Researcher: The surface to be covered is a run of beta strands and adjoining loops on the Anaphase-promoting complex subunit 4 WD40 domain-containing protein from Streptophytina.

The target sequence: MDGSISVFDVQRAKFLHHLDGHTMPVRSLAYSPLDPRVLVSGSDDERIHMYDAEGKTLFSSMSGHSSWVLSVDVSPDGAAIASGSSDQTVKLWDPKMRVAVQTMTNHTDQVWGVKFEGGGGGVRGCLLASVSNDKSISLYNYS

The starting minibinder, 64 residues long: MESDSASATLLLRKDGDKIIADVYFDSDEEDEEKIREKAEEIVRKYLKEEKEKLKIEFIFRKRR

Modelled complex:
């Protein structure tokens, strides 16, 4: 039960399948804006999963956080995953290499929210925001 | 002949004594309000079958 995600087709009002793999509650979900089959999840089990949501396949389990993963998001071009954690860090992940490529440690308390800014024209599509219980919001250039 | 892609997807998960219902839909699909109504109906029907006293939290998001 905990850690499982049940998937339904809303328009057909039909249960499709479960997405399994996490061993503790899932705190955040994000679809890739580029590829609606790709679903990313963050969980209390300290891991980030990547699923093919239509084929019900877990194809990546990414480790690196040392506490609950409270928030995940996928960049507009699908090239980066961001995560915020109770371990007080924000991480950027390369979904192709399936590893953390950057860790931001400026927050001093749990990071409960991360969100990519929607891609604008040209060079402005590379912002990430994080929100923390340290009562601050951070903005990062991640390109 | 059939599409495997759902134009609106409901993801249900349990977080303690709450049910979290994330609803994702494409911006070029049918009326957003209809999608909300259908999703709420699915979850309430699901909870009747479970016969548990659970709180429900809905999160509605456009994918594009």
């Amino acid at each position: 039960m905990d850690g499982s995600i049940s998937v339904f087709d809303v328009q057909r009002a039909k249960f499709l399948h479960h997405l399994d793999g996490h061993t503790m509650p899932v705190r955040s979900l994000a679809y890739s804006p580029l590829d609606p089959r790709v679903l990313v999840s963050g969980s209390d089990d300290e891991r980030i999963h990547m699923y093919d949501a239509e084929g019900k396949t877990l194809f990546s389990s990414m480790s690196g956080h040392s506490s609950w993963v409270l928030s995940v998001d996928v960049s507009p071009d699908g090239a980066a995953i961001a995560s915020g954690s109770s371990d007080q860090t924000v991480k950027l992940w390369d979904p192709k290499m399936r590893v953390a490529v950057q860790t931001m440690t400026n927050h001093t308390d749990q990071v409960w929210g991360v969100k990519f800014e929607g891609g604008g024209g040209g060079v402005r599509g590379c912002l990430l925001a994080s929100v923390s219980n340290d009562k601050s919001i951070s903005l990062y250039n991640y390109s | 002949m059939e599409s495997d892609s759902a134009s609106a997807t409901l993801l249900l998960r349990k977080d303690g004594d709450k049910i979290i219902a994330d609803v994702y839909f494409d911006s070029d699909e049918e009326d957003e309000e209809k999608i909300r109504e259908k999703a709420e109906e699915i979850v309430r029907k699901y909870l009747k079958e479970e016969k548990e006293k659970l709180k429900i939290e809905f999160i509605f998001r456009k994918r594009r």

Modeller: The binder's first strand pairs with a target strand, backbone to backbone. All structures and outcomes here are model predictions, and experiments might show something different.

Researcher: The starting design is our first parent. Binder Leu12 and Ile42 touch target Phe8, Ile42 also meets target Val10 and Ala13, and binder Asp15 and Arg61 only graze the surface. Is L12R, D15E, I42L, R61M affinity-enhancing, affinity-reducing or neutral?

Modeller: Strongly affinity-reducing, by prediction. The strand pairing slips, so binder Ala8 bonds with target Phe8 instead of Val10. Charged arginine may be a poor replacement for leucine beside that ring, though the substitutions cannot be separated.

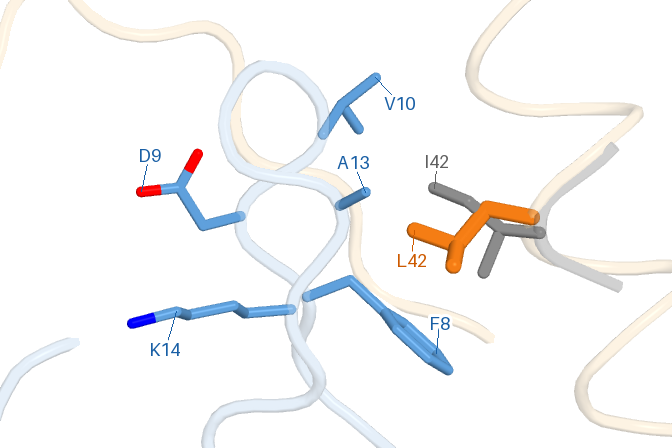
I42L near target Phe8, Val10 and Ala13, with the old side chain gray, the new one orange and target residues blue. Here and below, any dashes link polar atoms that lie close in one sampled model; a bond that most other predictions lack is treated as absent in the text.

Researcher: Binder Leu10 and Tyr46 both rest on target Phe8, while binder Asp15 and Lys38 make glancing contact. Is binding enhanced by L10I, D15T, K38I, Y46F?

Modeller: No, it is predicted to be greatly diminished. Both positions still touch target Phe8 and both isoleucines reach target Val10, while binder Glu30 loses its hydrogen bond to target Gln11. These contacts hardly explain so large a drop.

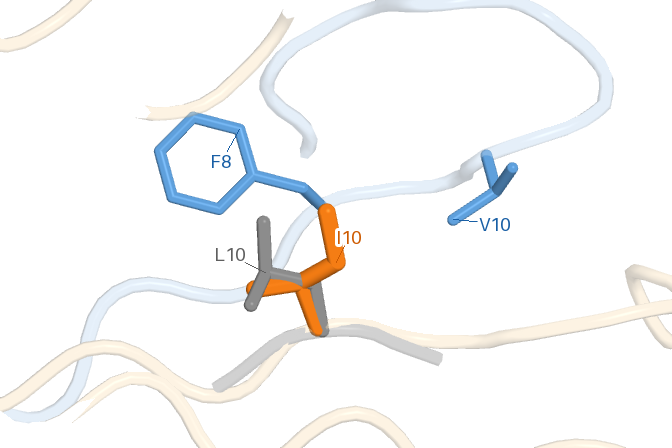
L10I beside target Phe8 and Val10.

Researcher: Binder Tyr24 touches target Tyr31 and hydrogen-bonds to the backbone of target Leu29. Binder Lys14 meets target Met1, and binder Asp15 and Arg64 are marginal. Should K14W, D15Q, Y24N, R64K keep, gain or lose binding?

Modeller: It is expected to keep it, and the parent stays. The asparagine gives up the hydrogen bond but still touches target Tyr31, while the tryptophan meets target Met1 and the glutamine target Arg27. That bond seems dispensable, or new contacts offset it.

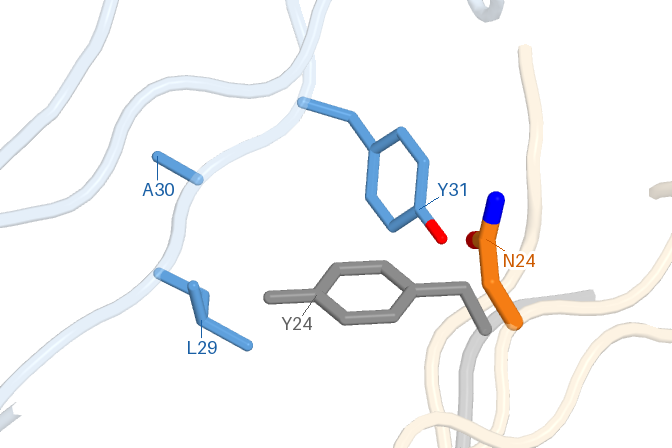
Y24N beside target Leu29, Ala30 and Tyr31.

Researcher: Binder Leu11 sits among target Ile5, Val7, Leu29, Tyr31 and Leu39. Binder Leu10 lies on target Phe8, and binder Ser5 has no lasting contact. How does S5D, L10I, L11M change affinity?

Modeller: It lowers predicted affinity. Methionine keeps the same neighbours and isoleucine adds target Val10, so the contacts offer no clear cause. L10I has now appeared in two losses, which hints that its branching near the backbone fits poorly.

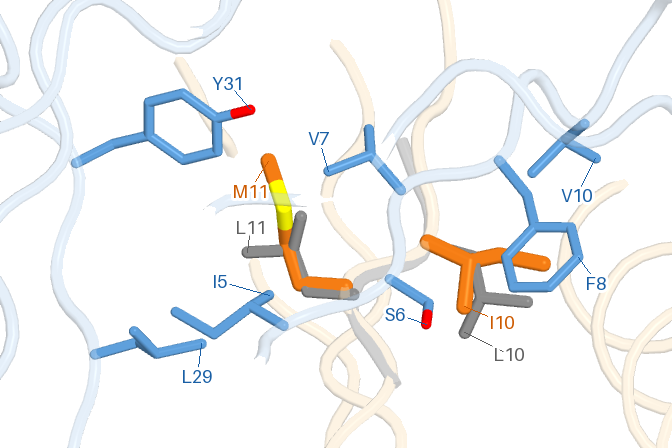
L11M and L10I among target Ile5, Val7, Phe8, Leu29 and Tyr31.

Researcher: L11Q, D15L, K38R changes that same enclosed leucine and two lightly touching residues. How would you classify it?

Modeller: Affinity-reducing, as modelled. The glutamine hydrogen-bonds to target Tyr31 but loses target Val7 and Leu39. A polar amide probably cannot repay the packing lost in this hydrophobic pocket.

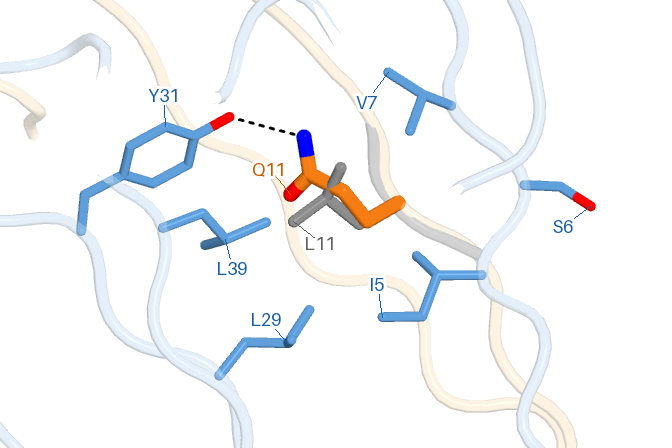
L11Q among target Ile5, Val7, Leu29, Tyr31 and Leu39.

Researcher: L11S, K14R, Y24Q, I35V alters the pocket leucine, the lysine on target Met1, the tyrosine on target Tyr31 and an isoleucine brushing target Val10. Does it enhance binding?

Modeller: No, computed binding is greatly diminished, and the binder cannot be placed reliably. There are no new contacts to read, but small, polar serine plausibly leaves the pocket unfilled.

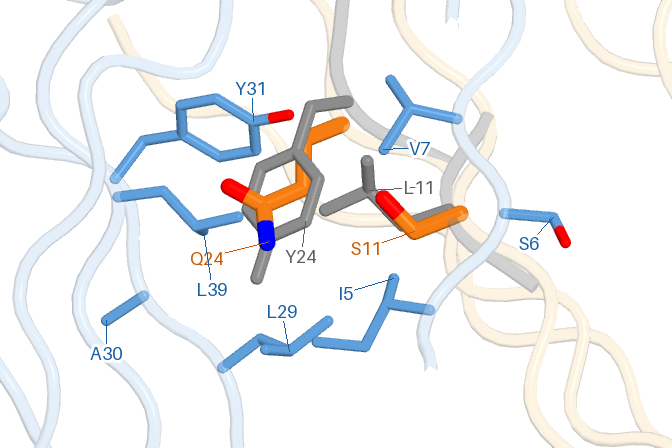
L11S and Y24Q with target Ile5, Val7, Leu29, Tyr31 and Leu39.

Researcher: Binder Ala6 has no steady partner, Tyr24 contacts target Leu29 and Tyr31, and binder Lys38 skims target Val10 and Gln11. Is A6G, Y24F, K38R expected to keep, gain or lose binding?

Modeller: It is predicted to keep it, and is not carried forward. Phenylalanine lacks the hydroxyl for the bond to target Leu29 but stays against target Tyr31, again suggesting that the bond matters little.

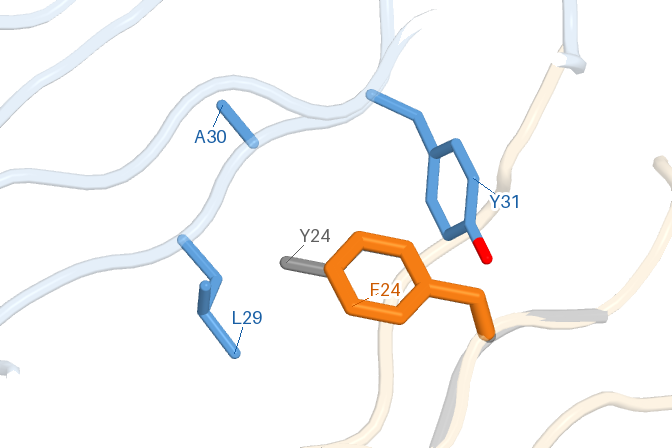
Y24F beside target Leu29, Ala30 and Tyr31.

Researcher: Binder Arg13, on the first strand, lies against target Val26 and Leu29 and bonds to the valine's backbone. Binder Asp22 and Arg61 graze that leucine, and binder Ser5 is free. What does S5H, R13I, D22I, R61I do to affinity?

Modeller: It sharply lowers predicted affinity. The binder docks differently, with its Ile13 disengaged and its second strand pairing with target Ser6 and Phe8 through the new Ile22. Losing the arginine's side-chain hydrogen bond may remove an anchor.

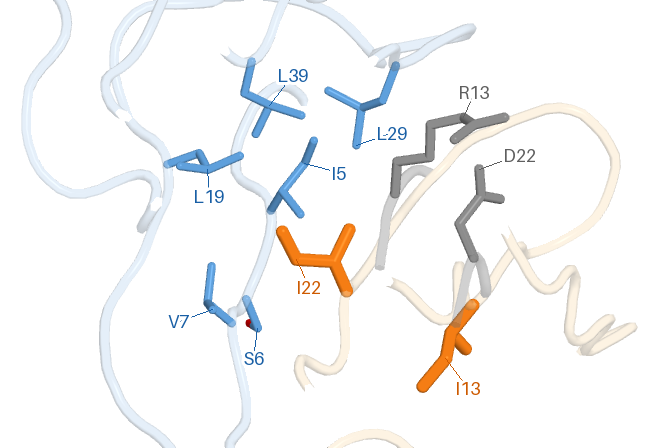
D22I and R13I near target Ile5, Ser6, Val7 and Leu29, with the old binder laid onto the new pose.

Researcher: On the binder's second helix, Glu29 is free, Ala39 brushes target Val10, and binder Tyr46 covers target Phe8. Which class fits E29D, A39L, Y46Q?

Modeller: Affinity-reducing, in the prediction. The glutamine moves to target Phe15 and the strand pairing slips again. Losing the aromatic contact, or adding bulk at binder position 39, could unsettle the helix's fit.

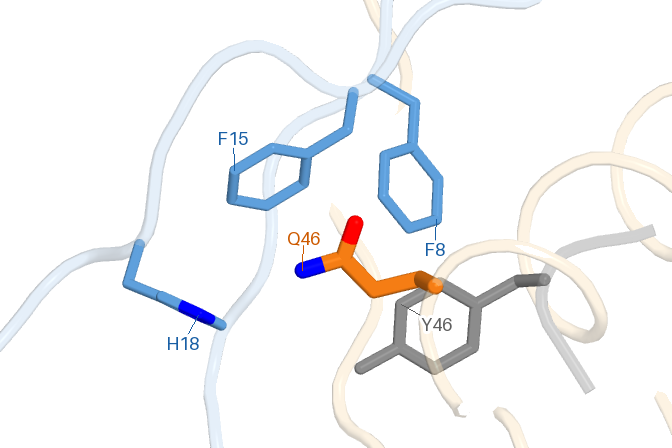
Y46Q with target Phe8, Phe15 and His18.

Researcher: Binder Leu12 pairs with target Ser6 and touches Phe8, while binder Lys38 and Arg63 sit at the margins. Is binding enhanced by L12V, K38Y, R63H?

Modeller: No, modelled binding is diminished. The valine keeps both contacts, the tyrosine meets target Val10, and the histidine meets target Tyr31 and Pro36. The contacts leave this loss unexplained.

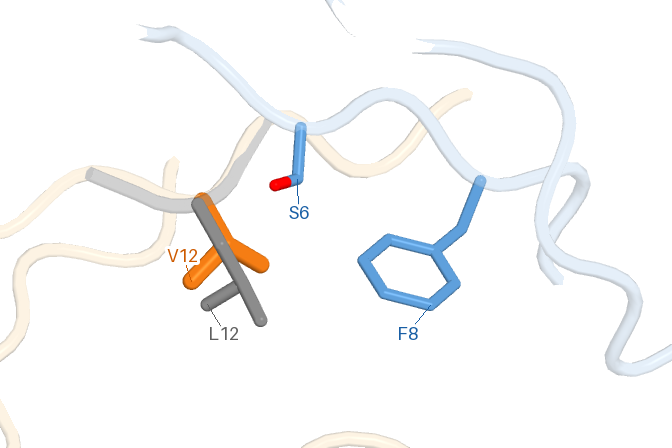
L12V beside target Ser6 and Phe8.

Researcher: R13I, A39I, I42V replaces the arginine bonded to target Val26, the alanine near target Val10 and the isoleucine over target Phe8, Val10 and Ala13. Should it keep, gain or lose binding?

Modeller: It is expected to lose heavily, with no dependable bound arrangement. This fits an anchoring role for binder Arg13, although the helix substitutions could also disturb the fold.

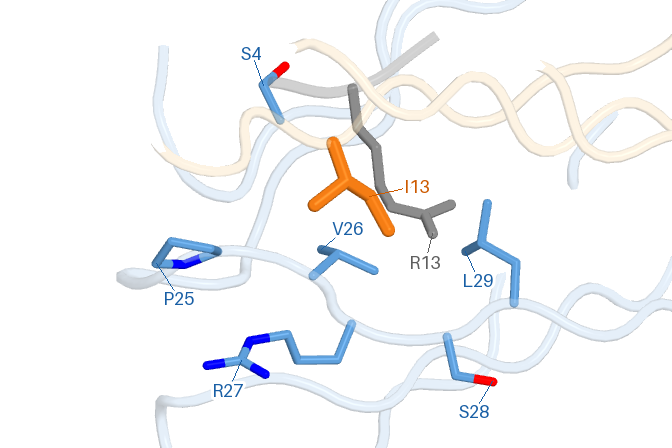
R13I near target Val26, Arg27 and Leu29, with the variant laid onto the parent's pose.

Researcher: Binder Leu11 occupies the pocket, and Asp15 grazes target Pro25 and Arg27. Binder Glu52 is free, and Arg64 skims target Pro33 and Leu34. How does L11F, D15L, E52L, R64N change affinity?

Modeller: It raises predicted affinity, and this variant becomes the parent. Phenylalanine keeps the pocket contacts and adds target Leu19 and Ala53, while binder Leu15 settles on target Pro25 and Arg27. The larger ring probably fills the pocket better, though the other substitutions may contribute.

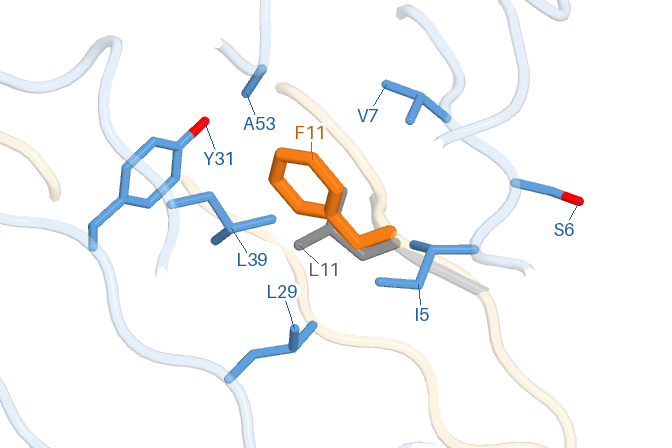
L11F among target Ile5, Val7, Leu29, Tyr31, Leu39 and Ala53.

Researcher: In this parent, binder Tyr24 and loop residue Arg63 both touch target Tyr31, the arginine also hydrogen-bonding to it. Binder Glu40 has no steady contact. How would you classify Y24F, E40R, R63L?

Modeller: Affinity-enhancing, as computed, so it becomes the parent. Binder Phe24 spans target Leu29, Ala30 and Tyr31, and binder Leu63 meets target Tyr31 and Arg37. Broader nonpolar cover around the target tyrosine may help. Y24F also appeared in a neutral step, so its value may depend on its neighbours.

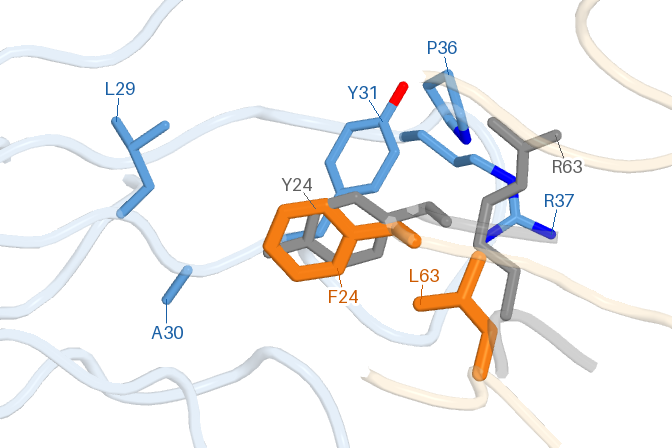
Y24F and R63L with target Leu29, Ala30, Tyr31 and Arg37.

Researcher: Binder Asp22 now lies against target Leu29, binder Ile35 brushes target Val10 and Gln11, and binder Tyr46 still covers target Phe8. Does D22Y, I35E, Y46V enhance binding?

Modeller: No, predicted binding is greatly diminished, and no trustworthy placement emerges. The new tyrosine might crowd the interface, glutamate might destabilise the helix's packing, or valine might fall short of target Phe8.

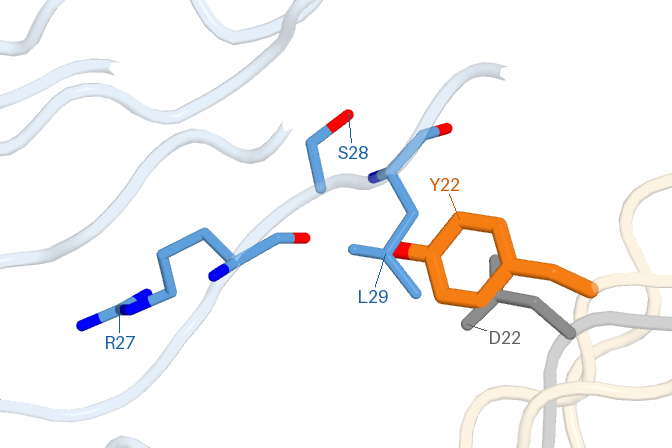
D22Y with target Arg27, Ser28 and Leu29.

Researcher: Binder Phe11 fills the pocket, and Arg61, on the third strand, now bonds to the backbone of target Leu29. Binder Met1 grazes target Glu54, and binder Ser7 is free. Will M1H, S7T, F11I, R61M keep, gain or lose binding?

Modeller: It is expected to lose a great deal. The isoleucine misses target Val7 and Leu19, the methionine makes no lasting contact, and binder Phe24 leaves target Ala30. A less filled pocket and the missing hydrogen bond are both plausible causes.

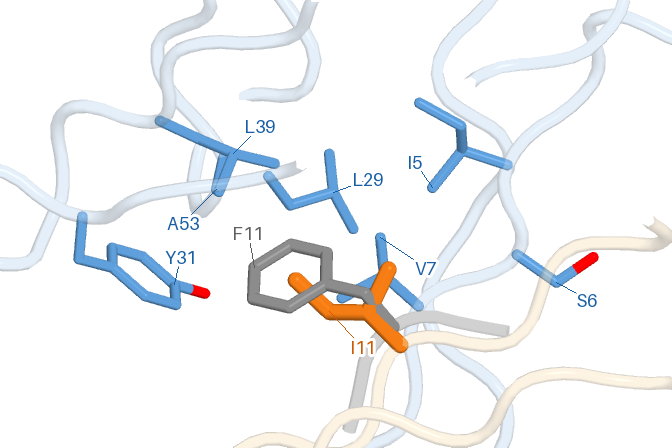
F11I among target Ile5, Val7, Leu29, Tyr31 and Leu39.

Researcher: Binder Asp28, in a loop, and Asp31 and Arg44, on the second helix, have no steady target contacts. What does D28E, D31S, R44E do to affinity?

Modeller: It leaves predicted affinity about unchanged, and the parent stays. The new residues also stay clear of the target, which probably explains the tolerance.

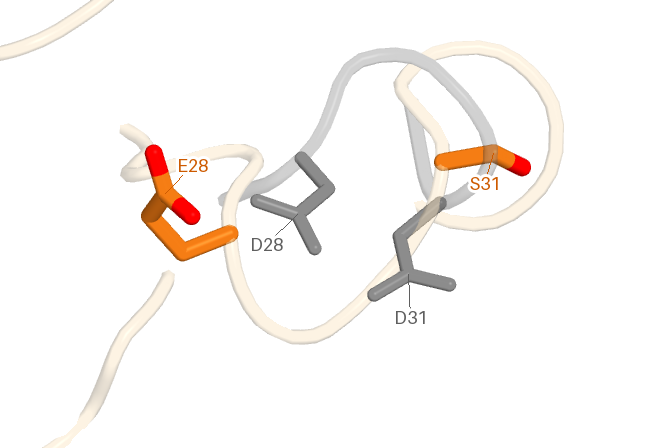
D28E and D31S, with no target residue close enough to be drawn.

Researcher: Which design is best overall?

Modeller: The current parent, with L11F, D15L, Y24F, E40R, E52L, R63L and R64N. It is predicted to bind better than the start, through a confidently modelled interface.

Its sequence: MESDSASATLFLRKLGDKIIADVFFDSDEEDEEKIREKAREIVRKYLKEEKLKLKIEFIFRKLN

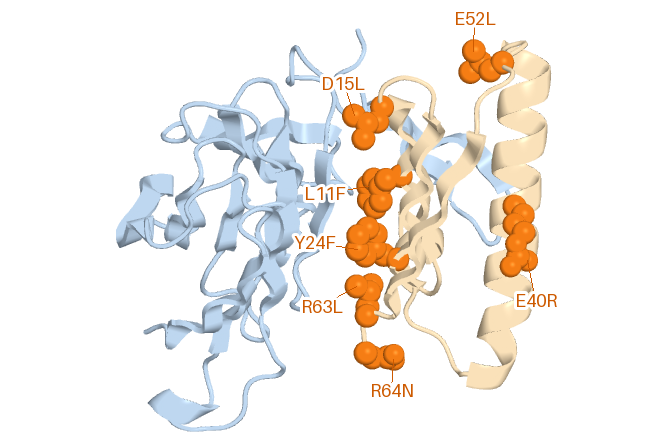
The whole final complex, with the target pale blue, the binder pale orange and side chains that differ from the start as orange spheres.

Researcher: What does this target want from a binder?

Modeller: The predictions favor a strand whose Ala8, Leu10 and Leu12 pair with target Val10, Phe8 and Ser6, with binder Ile42 and Tyr46 covering target Phe8. They favor a large aromatic side chain at binder position 11 for the hydrophobic pocket, and nonpolar ones at 24 and 63 around target Tyr31. Binder Arg13 and Arg61 supply hydrogen bonds to the target backbone, and binder Leu15 rests against target Arg27.

They disfavor polar or smaller residues at binder position 11, replacing the leucines on either side, and removing Arg13, Tyr46 or Arg61. Polar swaps away from the interface look tolerable. Every step combines several substitutions, so each preference for a single position remains an inference.